The target is the alkyl hydroperoxide reductase subunit C/thiol specific antioxidant domain-containing protein from Deinococcus soli.

Target sequence: MTTDRIATEIGLATRQVLIYSPWLKNKNVADAVRVAVAERGIRVYILSPQESIWDKASYFGSLALAGARLYTGTIDKGLISNPFLVIDNNRAIIGRQIGLSPNVYDPMLTRLSTNPAEVKRLVTWYAAALNKTNPIDMSAVVARMILDQRK

Starting minibinder: MKIKKKLKKAKDEKEAKKTLKEIFKEIDNESKKEQRKYMKELFGNIPGFKEEDDKFNLETVFEEAIKRLRKNAKTKSDKEALEILEAILERLSN

Backbone model:
Amino acid sequence: MTTDRIATEIGLATRQVLIYSPWLKNKNVADAVRVAVAERGIRVYILSPQESIWDKASYFGSLALAGARLYTGTIDKGLISNPFLVIDNNRAIIGRQIGLSPNVYDPMLTRLSTNPAEVKRLVTWYAAALNKTNPIDMSAVVARMILDQRK
Amino acid sequence: MKIKKKLKKAKDEKEAKKTLKEIFKEIDNESKKEQRKYMKELFGNIPGFKEEDDKFNLETVFEEAIKRLRKNAKTKSDKEALEILEAILERLSN
Repeated sequence: MTTDRIATEIGLATRQVLIYSPWLKNKNVADAVRVAVAERGIRVYILSPQESIWDKASYFGSLALAGARLYTGTIDKGLISNPFLVIDNNRAIIGRQIGLSPNVYDPMLTRLSTNPAEVKRLVTWYAAALNKTNPIDMSAVVARMILDQRK
Repeated sequence: MKIKKKLKKAKDEKEAKKTLKEIFKEIDNESKKEQRKYMKELFGNIPGFKEEDDKFNLETVFEEAIKRLRKNAKTKSDKEALEILEAILERLSN
């Protein structure tokens, strides 16, 4: 599944997008998320491990300023082995292509799922993970973007 | 001018916020054009803001963030965030 198709699927969201990824380094996907949250009023959640959320090449900081809700901490992955995003609680994109930079191409390892049981497991996992992590406030977003960019 | 040197010394979020406030005080005596230049130097290389002539505009993003925070600011941390964001926008907007 290409990054263009991922961006298209995000553009079809009507209520919310749940994102679990260490980073988001692809401009097309990031632009689709920004439009969803800032221009279309879609609720966007971003959950990322504490050690990776402030990667200087990641769009997470600017997406937070655009209105995405960031959560971080120590994440118990359990059986979750891949990044994923869930659109409107009825479909999921699962795989590394979600967060990869434009110079990395991995479409064979990224798939769309409409399987209700699989989507429900991801949503349930995500909700539990949000309860065990901390939301990031806007002043921390600004400070971290500056702090991590200098490195 | 020692803006970049001060930022290199910041070790964590708390020090970065303090340093940013100190930078605001240091540049207050400079022209509005120079103050805008420093804000763009701090934020202009961040992913999502590098392409300010495309779909992201640095001033617009801060304006919208301030609007959302004003509606929902309840805690001391929220009010600190609002203060910082307003200070950035003031120096960008001139």

All structures and changes in binding described here are computational predictions, and none has been checked by experiment.

What do the binder swaps p.Lys55Arg, in a loop, and p.Ala65Leu, in helix 4, do together? The candidate badly underperforms in silico, so the starting design remains the baseline. Lys55 only grazed target Arg34, as Ala65 did target Leu65. With the larger side chains, no reliable binding pose emerges, and neither swap can be singled out.

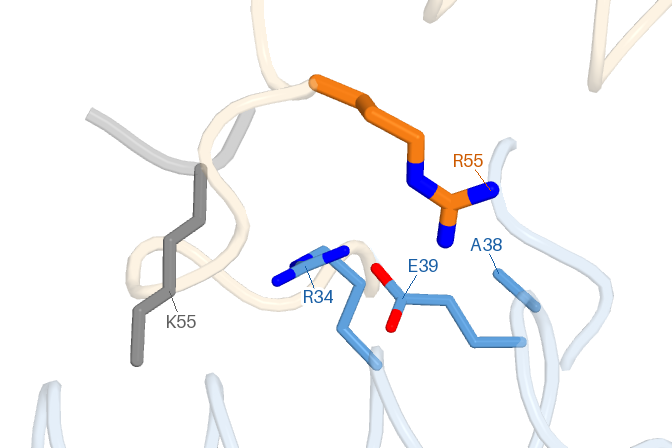
Close-up of p.Lys55Arg overlaid on the baseline pose near target Arg34, Ala38 and Glu39, with the old side chain gray, the new one orange and target residues blue. Each close-up shows one of several predicted models, with close polar atoms joined by dashes; some don't hold up in repeat predictions, and the text doesn't count them.

How does p.Lys17Leu in helix 2 fare with p.Val61Ile in helix 4? Predicted affinity increases, and both swaps enter the baseline. Leu17 gives up lysine's hydrogen bond to target Ser139 but still rests against Ser139 and Ala143, while Ile61, like valine, touches target Leu65. More hydrocarbon may suit these largely nonpolar spots, though binder Asp53 and Lys55 also gain salt bridges to target Lys27 and Asp31, respectively.

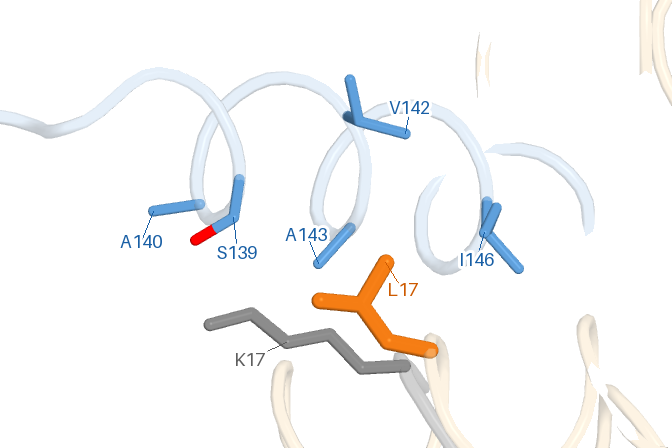
Close-up of p.Lys17Leu with target Ser139, Val142, Ala143 and Ile146.

What about p.Glu80Gln and p.Ala81Arg, neighbors in helix 5? The pair is predicted to be strongly deleterious and is dropped. Gln80 loses a faint contact with target Ser139. Arg81 trades alanine's packing against target Met138 for contact with Ser139 and a salt bridge to Asp137, while binder Ser77 loses its hydrogen bond to that aspartate. The long arginine may disrupt a fit that suited a small residue.

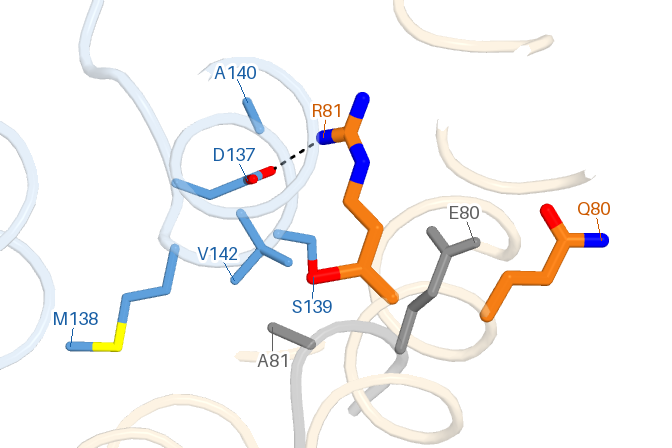
Close-up of p.Ala81Arg and p.Glu80Gln with target Asp137, Met138 and Ser139.

Does p.Ala10Val, in the loop after helix 1, matter? It is predicted to be neutral, and the baseline stands. Both residues hydrogen-bond to target Arg150 through the backbone, an interaction that needs no particular side chain.

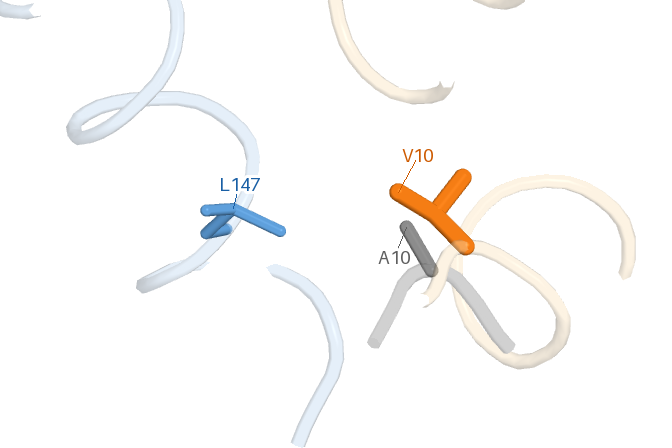
Close-up of p.Ala10Val with target Leu147.

What happens when the loop swap p.Phe56His joins p.Ala65Phe? Predicted affinity is about the same, so neither is kept. Phe56 lay against target Ala30, Asp31, Arg34, Tyr59 and Ser62, whereas the more polar histidine finds no lasting partner. Phe65 extends alanine's contact with target Leu65 to Ser62 and Ala66. A gain may offset a loss, or Phe56 may matter less than its contacts suggest.

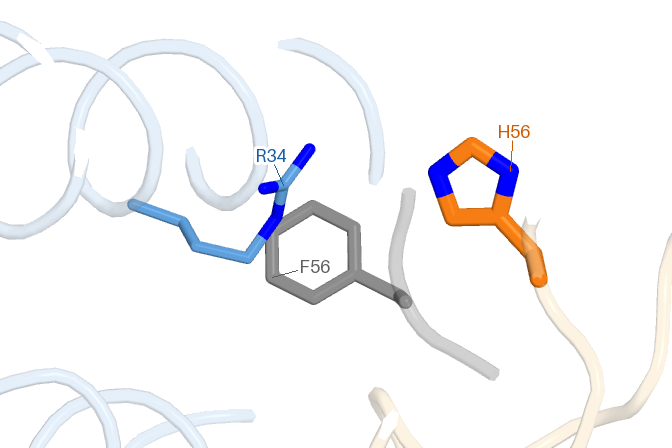
Close-up of p.Phe56His near target Arg34, with the old binder overlaid on the new pose.

And p.Phe56Ala with p.Asp78Glu in helix 5? This candidate ties with the baseline in silico and is set aside. Ala56 loses the ring's contacts, and Glu78 loses aspartate's light brush with target Met138. Meanwhile, binder Asn45 gains a hydrogen bond to target Gln149 and binder Pro47 reaches target Tyr59, suggesting that the loop can adjust to life without Phe56.

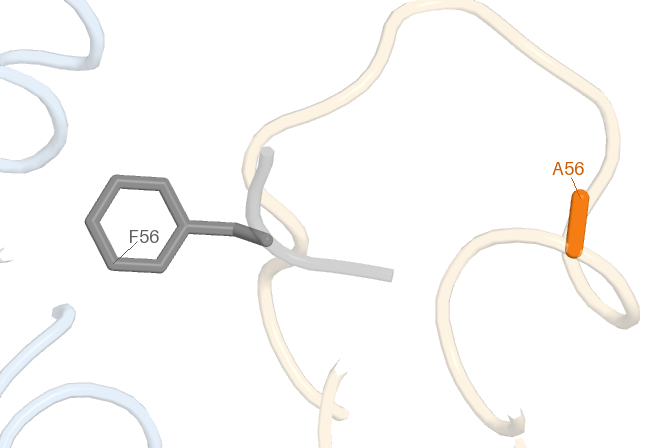
Close-up of p.Phe56Ala, with the old binder overlaid on the new pose and no target residue close enough to draw.

How do p.Glu13Asp in helix 2, p.Phe49Trp in the loop and p.Ala65Ile combine? The candidate is far inferior by the score and is discarded. Glu13 lay against target Ala140 and Ala143, Phe49 against Ser62, Leu65 and Met145, and Ala65 against target Leu65. Shortening the first and enlarging the others leaves no dependable pose. Crowding around target Leu65 is one possible cause.

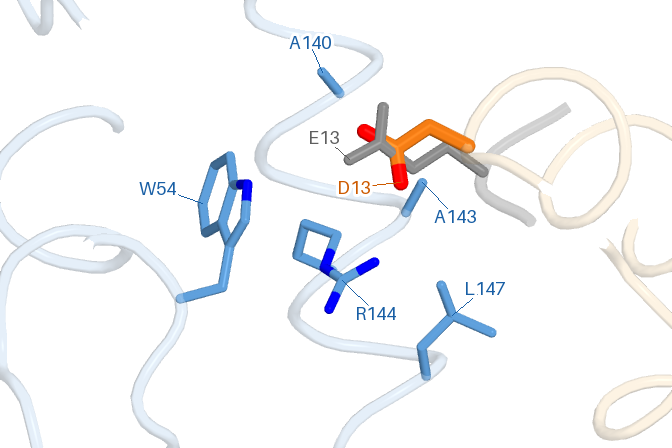
Close-up of p.Glu13Asp with target Ala140, Ala143 and Arg144.

What does p.Phe56Gly do alone? The candidate is predicted to bind more tightly and becomes the baseline. Gly56 makes no stable target contact, but the loop rearranges: binder Pro47 meets target Tyr59 and forms a backbone hydrogen bond to Ser62, Gly48 switches its backbone hydrogen bond from Ser62 to Tyr59, and Phe49 leaves Met145. The histidine and alanine candidates also lost the ring's contacts, without a net gain, so glycine's backbone freedom may be what helps.

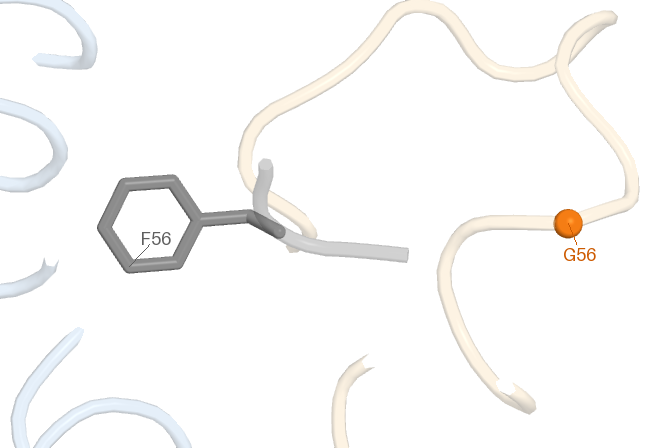
Close-up of p.Phe56Gly, with the old binder overlaid on the new pose and no target residue within drawing range.

Where do p.Leu17Phe, p.Glu41Ile in helix 3 and p.Arg68His in helix 4 lead? Predicted affinity decreases, and the baseline holds. Phe17 shifts from target Ser139 toward Val142 and Ile146, keeping Ala143, while Ile41 skims target Gln149 as glutamate did. His68 keeps contact with target Gly67 and adds Met138, but loses arginine's hydrogen bonds to the backbone of target Ala64 and Leu65. Those lost bonds or the bulk at position 17 could be responsible.

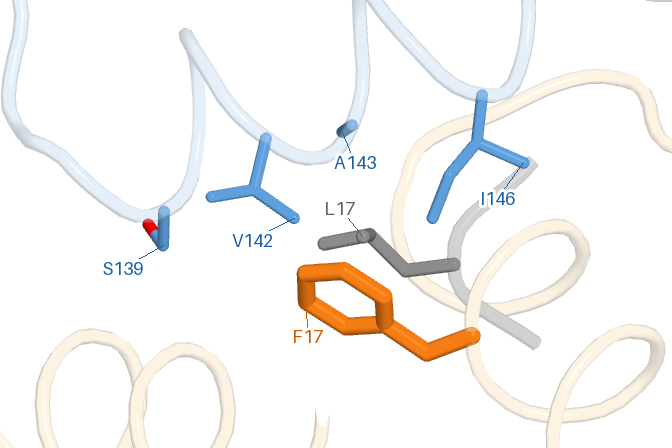
Close-up of p.Leu17Phe with target Ser139, Val142, Ala143 and Ile146.

What comes of p.Leu7Trp in helix 1 with p.Glu41Leu? The candidate is predicted to bind more weakly and is not kept. Trp7 retains leucine's contacts with target Ile146 and Arg150, adding Gln149 and a backbone hydrogen bond to Arg150. Leu41 loses only a marginal contact with Gln149. The contacts do not explain the decline, although both candidates that make position 41 hydrophobic fall behind.

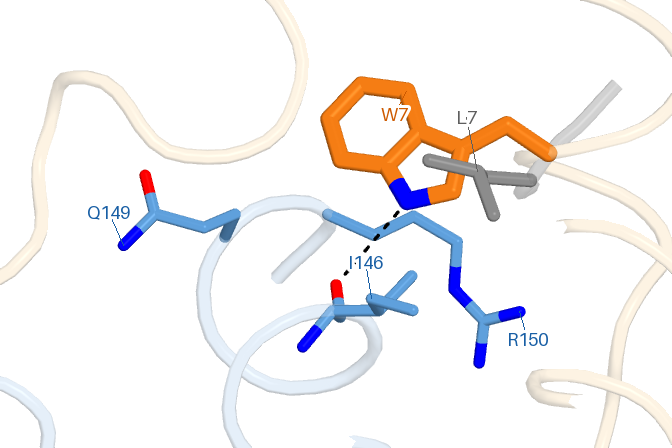
Close-up of p.Leu7Trp with target Ile146, Gln149 and Arg150.

How does p.Ala10Val fare alongside p.Asn45Asp in the loop and p.Arg68Tyr? The candidate outperforms the baseline in silico by a wide margin, and all three swaps carry forward. Val10 keeps the backbone hydrogen bond to target Arg150, and Asp45 loses a slight contact with Gln149. Tyr68 gives up arginine's hydrogen bonds and lies against target Gly67 and Met138, a natural setting for an aromatic ring. Binder Phe43 also gains contact with target Val142.

Valine alone was neutral earlier, which points toward the other swaps. Tyrosine may cover this patch better than histidine, which reached the same residues, but no candidate isolates it.

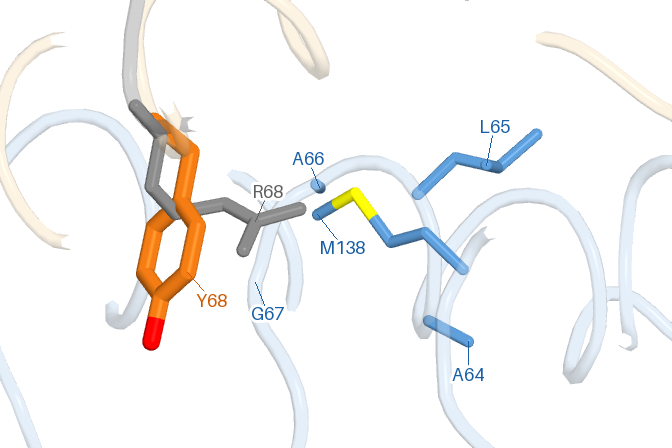
Close-up of p.Arg68Tyr with target Ala64, Leu65, Gly67 and Met138.

What if p.Phe49Met is paired with the reversion p.Ile61Val? The pair is predicted to be deleterious and is dropped. In the current baseline, Phe49 occupies the patch Phe56 once covered, touching target Ala30, Asp31, Arg34, Tyr59, Ser62 and Leu63. Met49 sits instead by Ser62, Leu65 and Met145, while Val61 still touches target Leu65. Vacating that patch is a plausible cost, though the smaller valine may contribute.

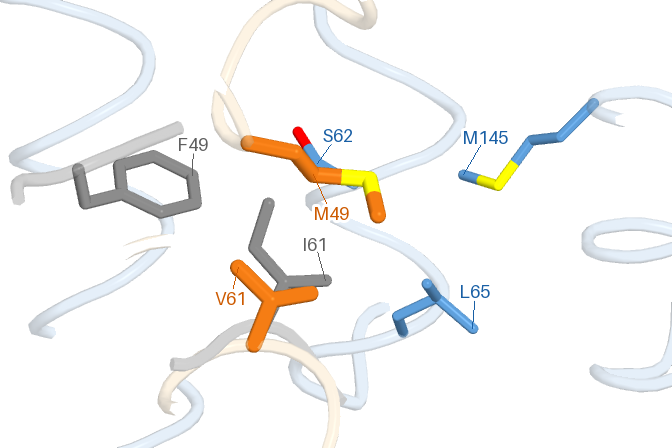
Close-up of p.Phe49Met and p.Ile61Val near target Ser62, Leu65 and Met145, with the old binder overlaid on the new pose.

What is the effect of p.Phe49His, p.Ala65Met and p.Leu85Phe in helix 5? The candidate is far inferior by the score, leaving the baseline unchanged. Ala65 sat close against target Leu65 and Met138, with a backbone hydrogen bond to the former, and Leu85 touched target Met138 and Val142. Enlarging both while putting a polar ring in Phe49's patch yields no trustworthy pose, so the blame cannot be divided.

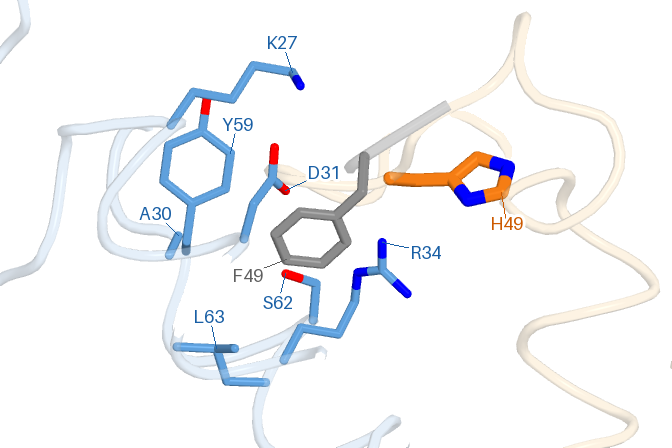
Close-up of p.Phe49His with target Ala30, Asp31, Arg34, Tyr59, Ser62 and Leu63.

How about p.Pro47Met in the loop with p.Leu69Ile in helix 4? Predicted affinity decreases sharply, and neither swap survives. Pro47 touched target Ala57 and Tyr59 and made a backbone hydrogen bond to Ser62. Met47 moves to Trp54, Gly61 and Met145, while Ile69 preserves leucine's contact with target Met138. Proline's rigidity may hold the loop in shape, though isoleucine's branching could also strain its helix.

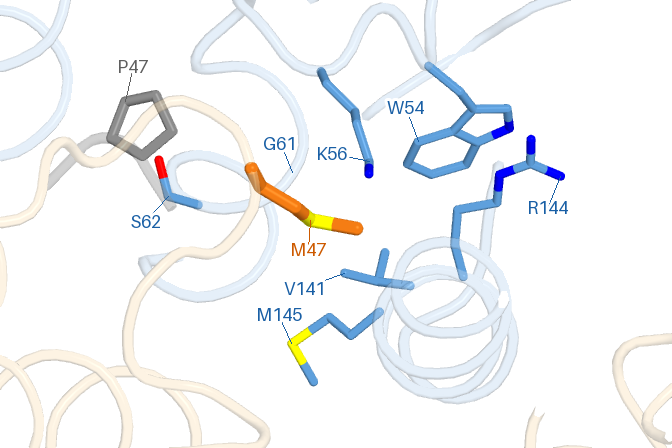
Close-up of p.Pro47Met near target Trp54, Gly61 and Met145, with the old binder overlaid on the new pose.

What does p.Phe49Leu do by itself? The candidate underperforms in silico, so Phe49 stays. Leucine touches target Ser62 and Met145 but, like methionine, abandons the patch around Arg34 and Tyr59. This isolated swap suggests that hydrophobicity alone is not enough, and that phenylalanine's flat ring matters.

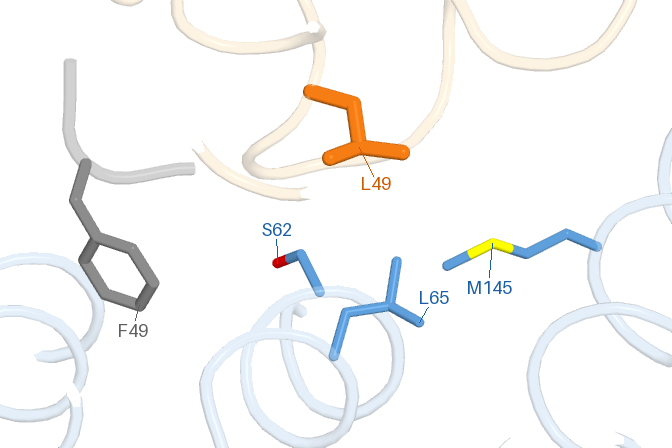
Close-up of p.Phe49Leu near target Ser62, Leu65 and Met145, with the old binder overlaid on the new pose.

The best design carries p.Ala10Val, p.Lys17Leu, p.Asn45Asp, p.Phe56Gly, p.Val61Ile and p.Arg68Tyr, and is predicted to bind far more tightly than the starting minibinder.

Final sequence: MKIKKKLKKVKDEKEALKTLKEIFKEIDNESKKEQRKYMKELFGDIPGFKEEDDKGNLETIFEEAIKYLRKNAKTKSDKEALEILEAILERLSN

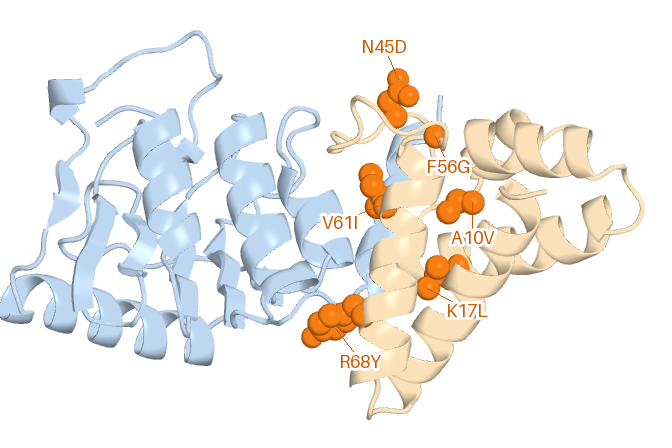
The whole final complex, with the target pale blue, the binder pale orange and side chains that differ from the start as orange spheres.

For this target, the predictions favor nonpolar coverage of the helical face from Met138 to Ile146, supplied by binder Ala16, Leu17, Leu20, Phe43, Leu69, Ala81 and Leu85. Binder Ile61, Phe62 and Ala65 cover target Leu65, and Tyr68 lies over Gly67 and Met138. In the binder's loop, they favor rigid Pro47, flexible Gly56 and a phenylalanine at position 49 against target Arg34, Tyr59 and Ser62. Polar support comes from binder Ser77 to target Asp137, Glu64 to Arg34, and the backbone of position 10 to Arg150.

The predictions argue against replacing Phe49, even with another hydrophobic residue. On the weaker evidence of combined swaps, they also discourage removing Pro47, making position 41 hydrophobic, or adding bulk at positions 7, 17, 81 and 85. Alanine is the safest choice at binder position 65: candidates with leucine, isoleucine or methionine there had no reliable pose, although one with phenylalanine was neutral.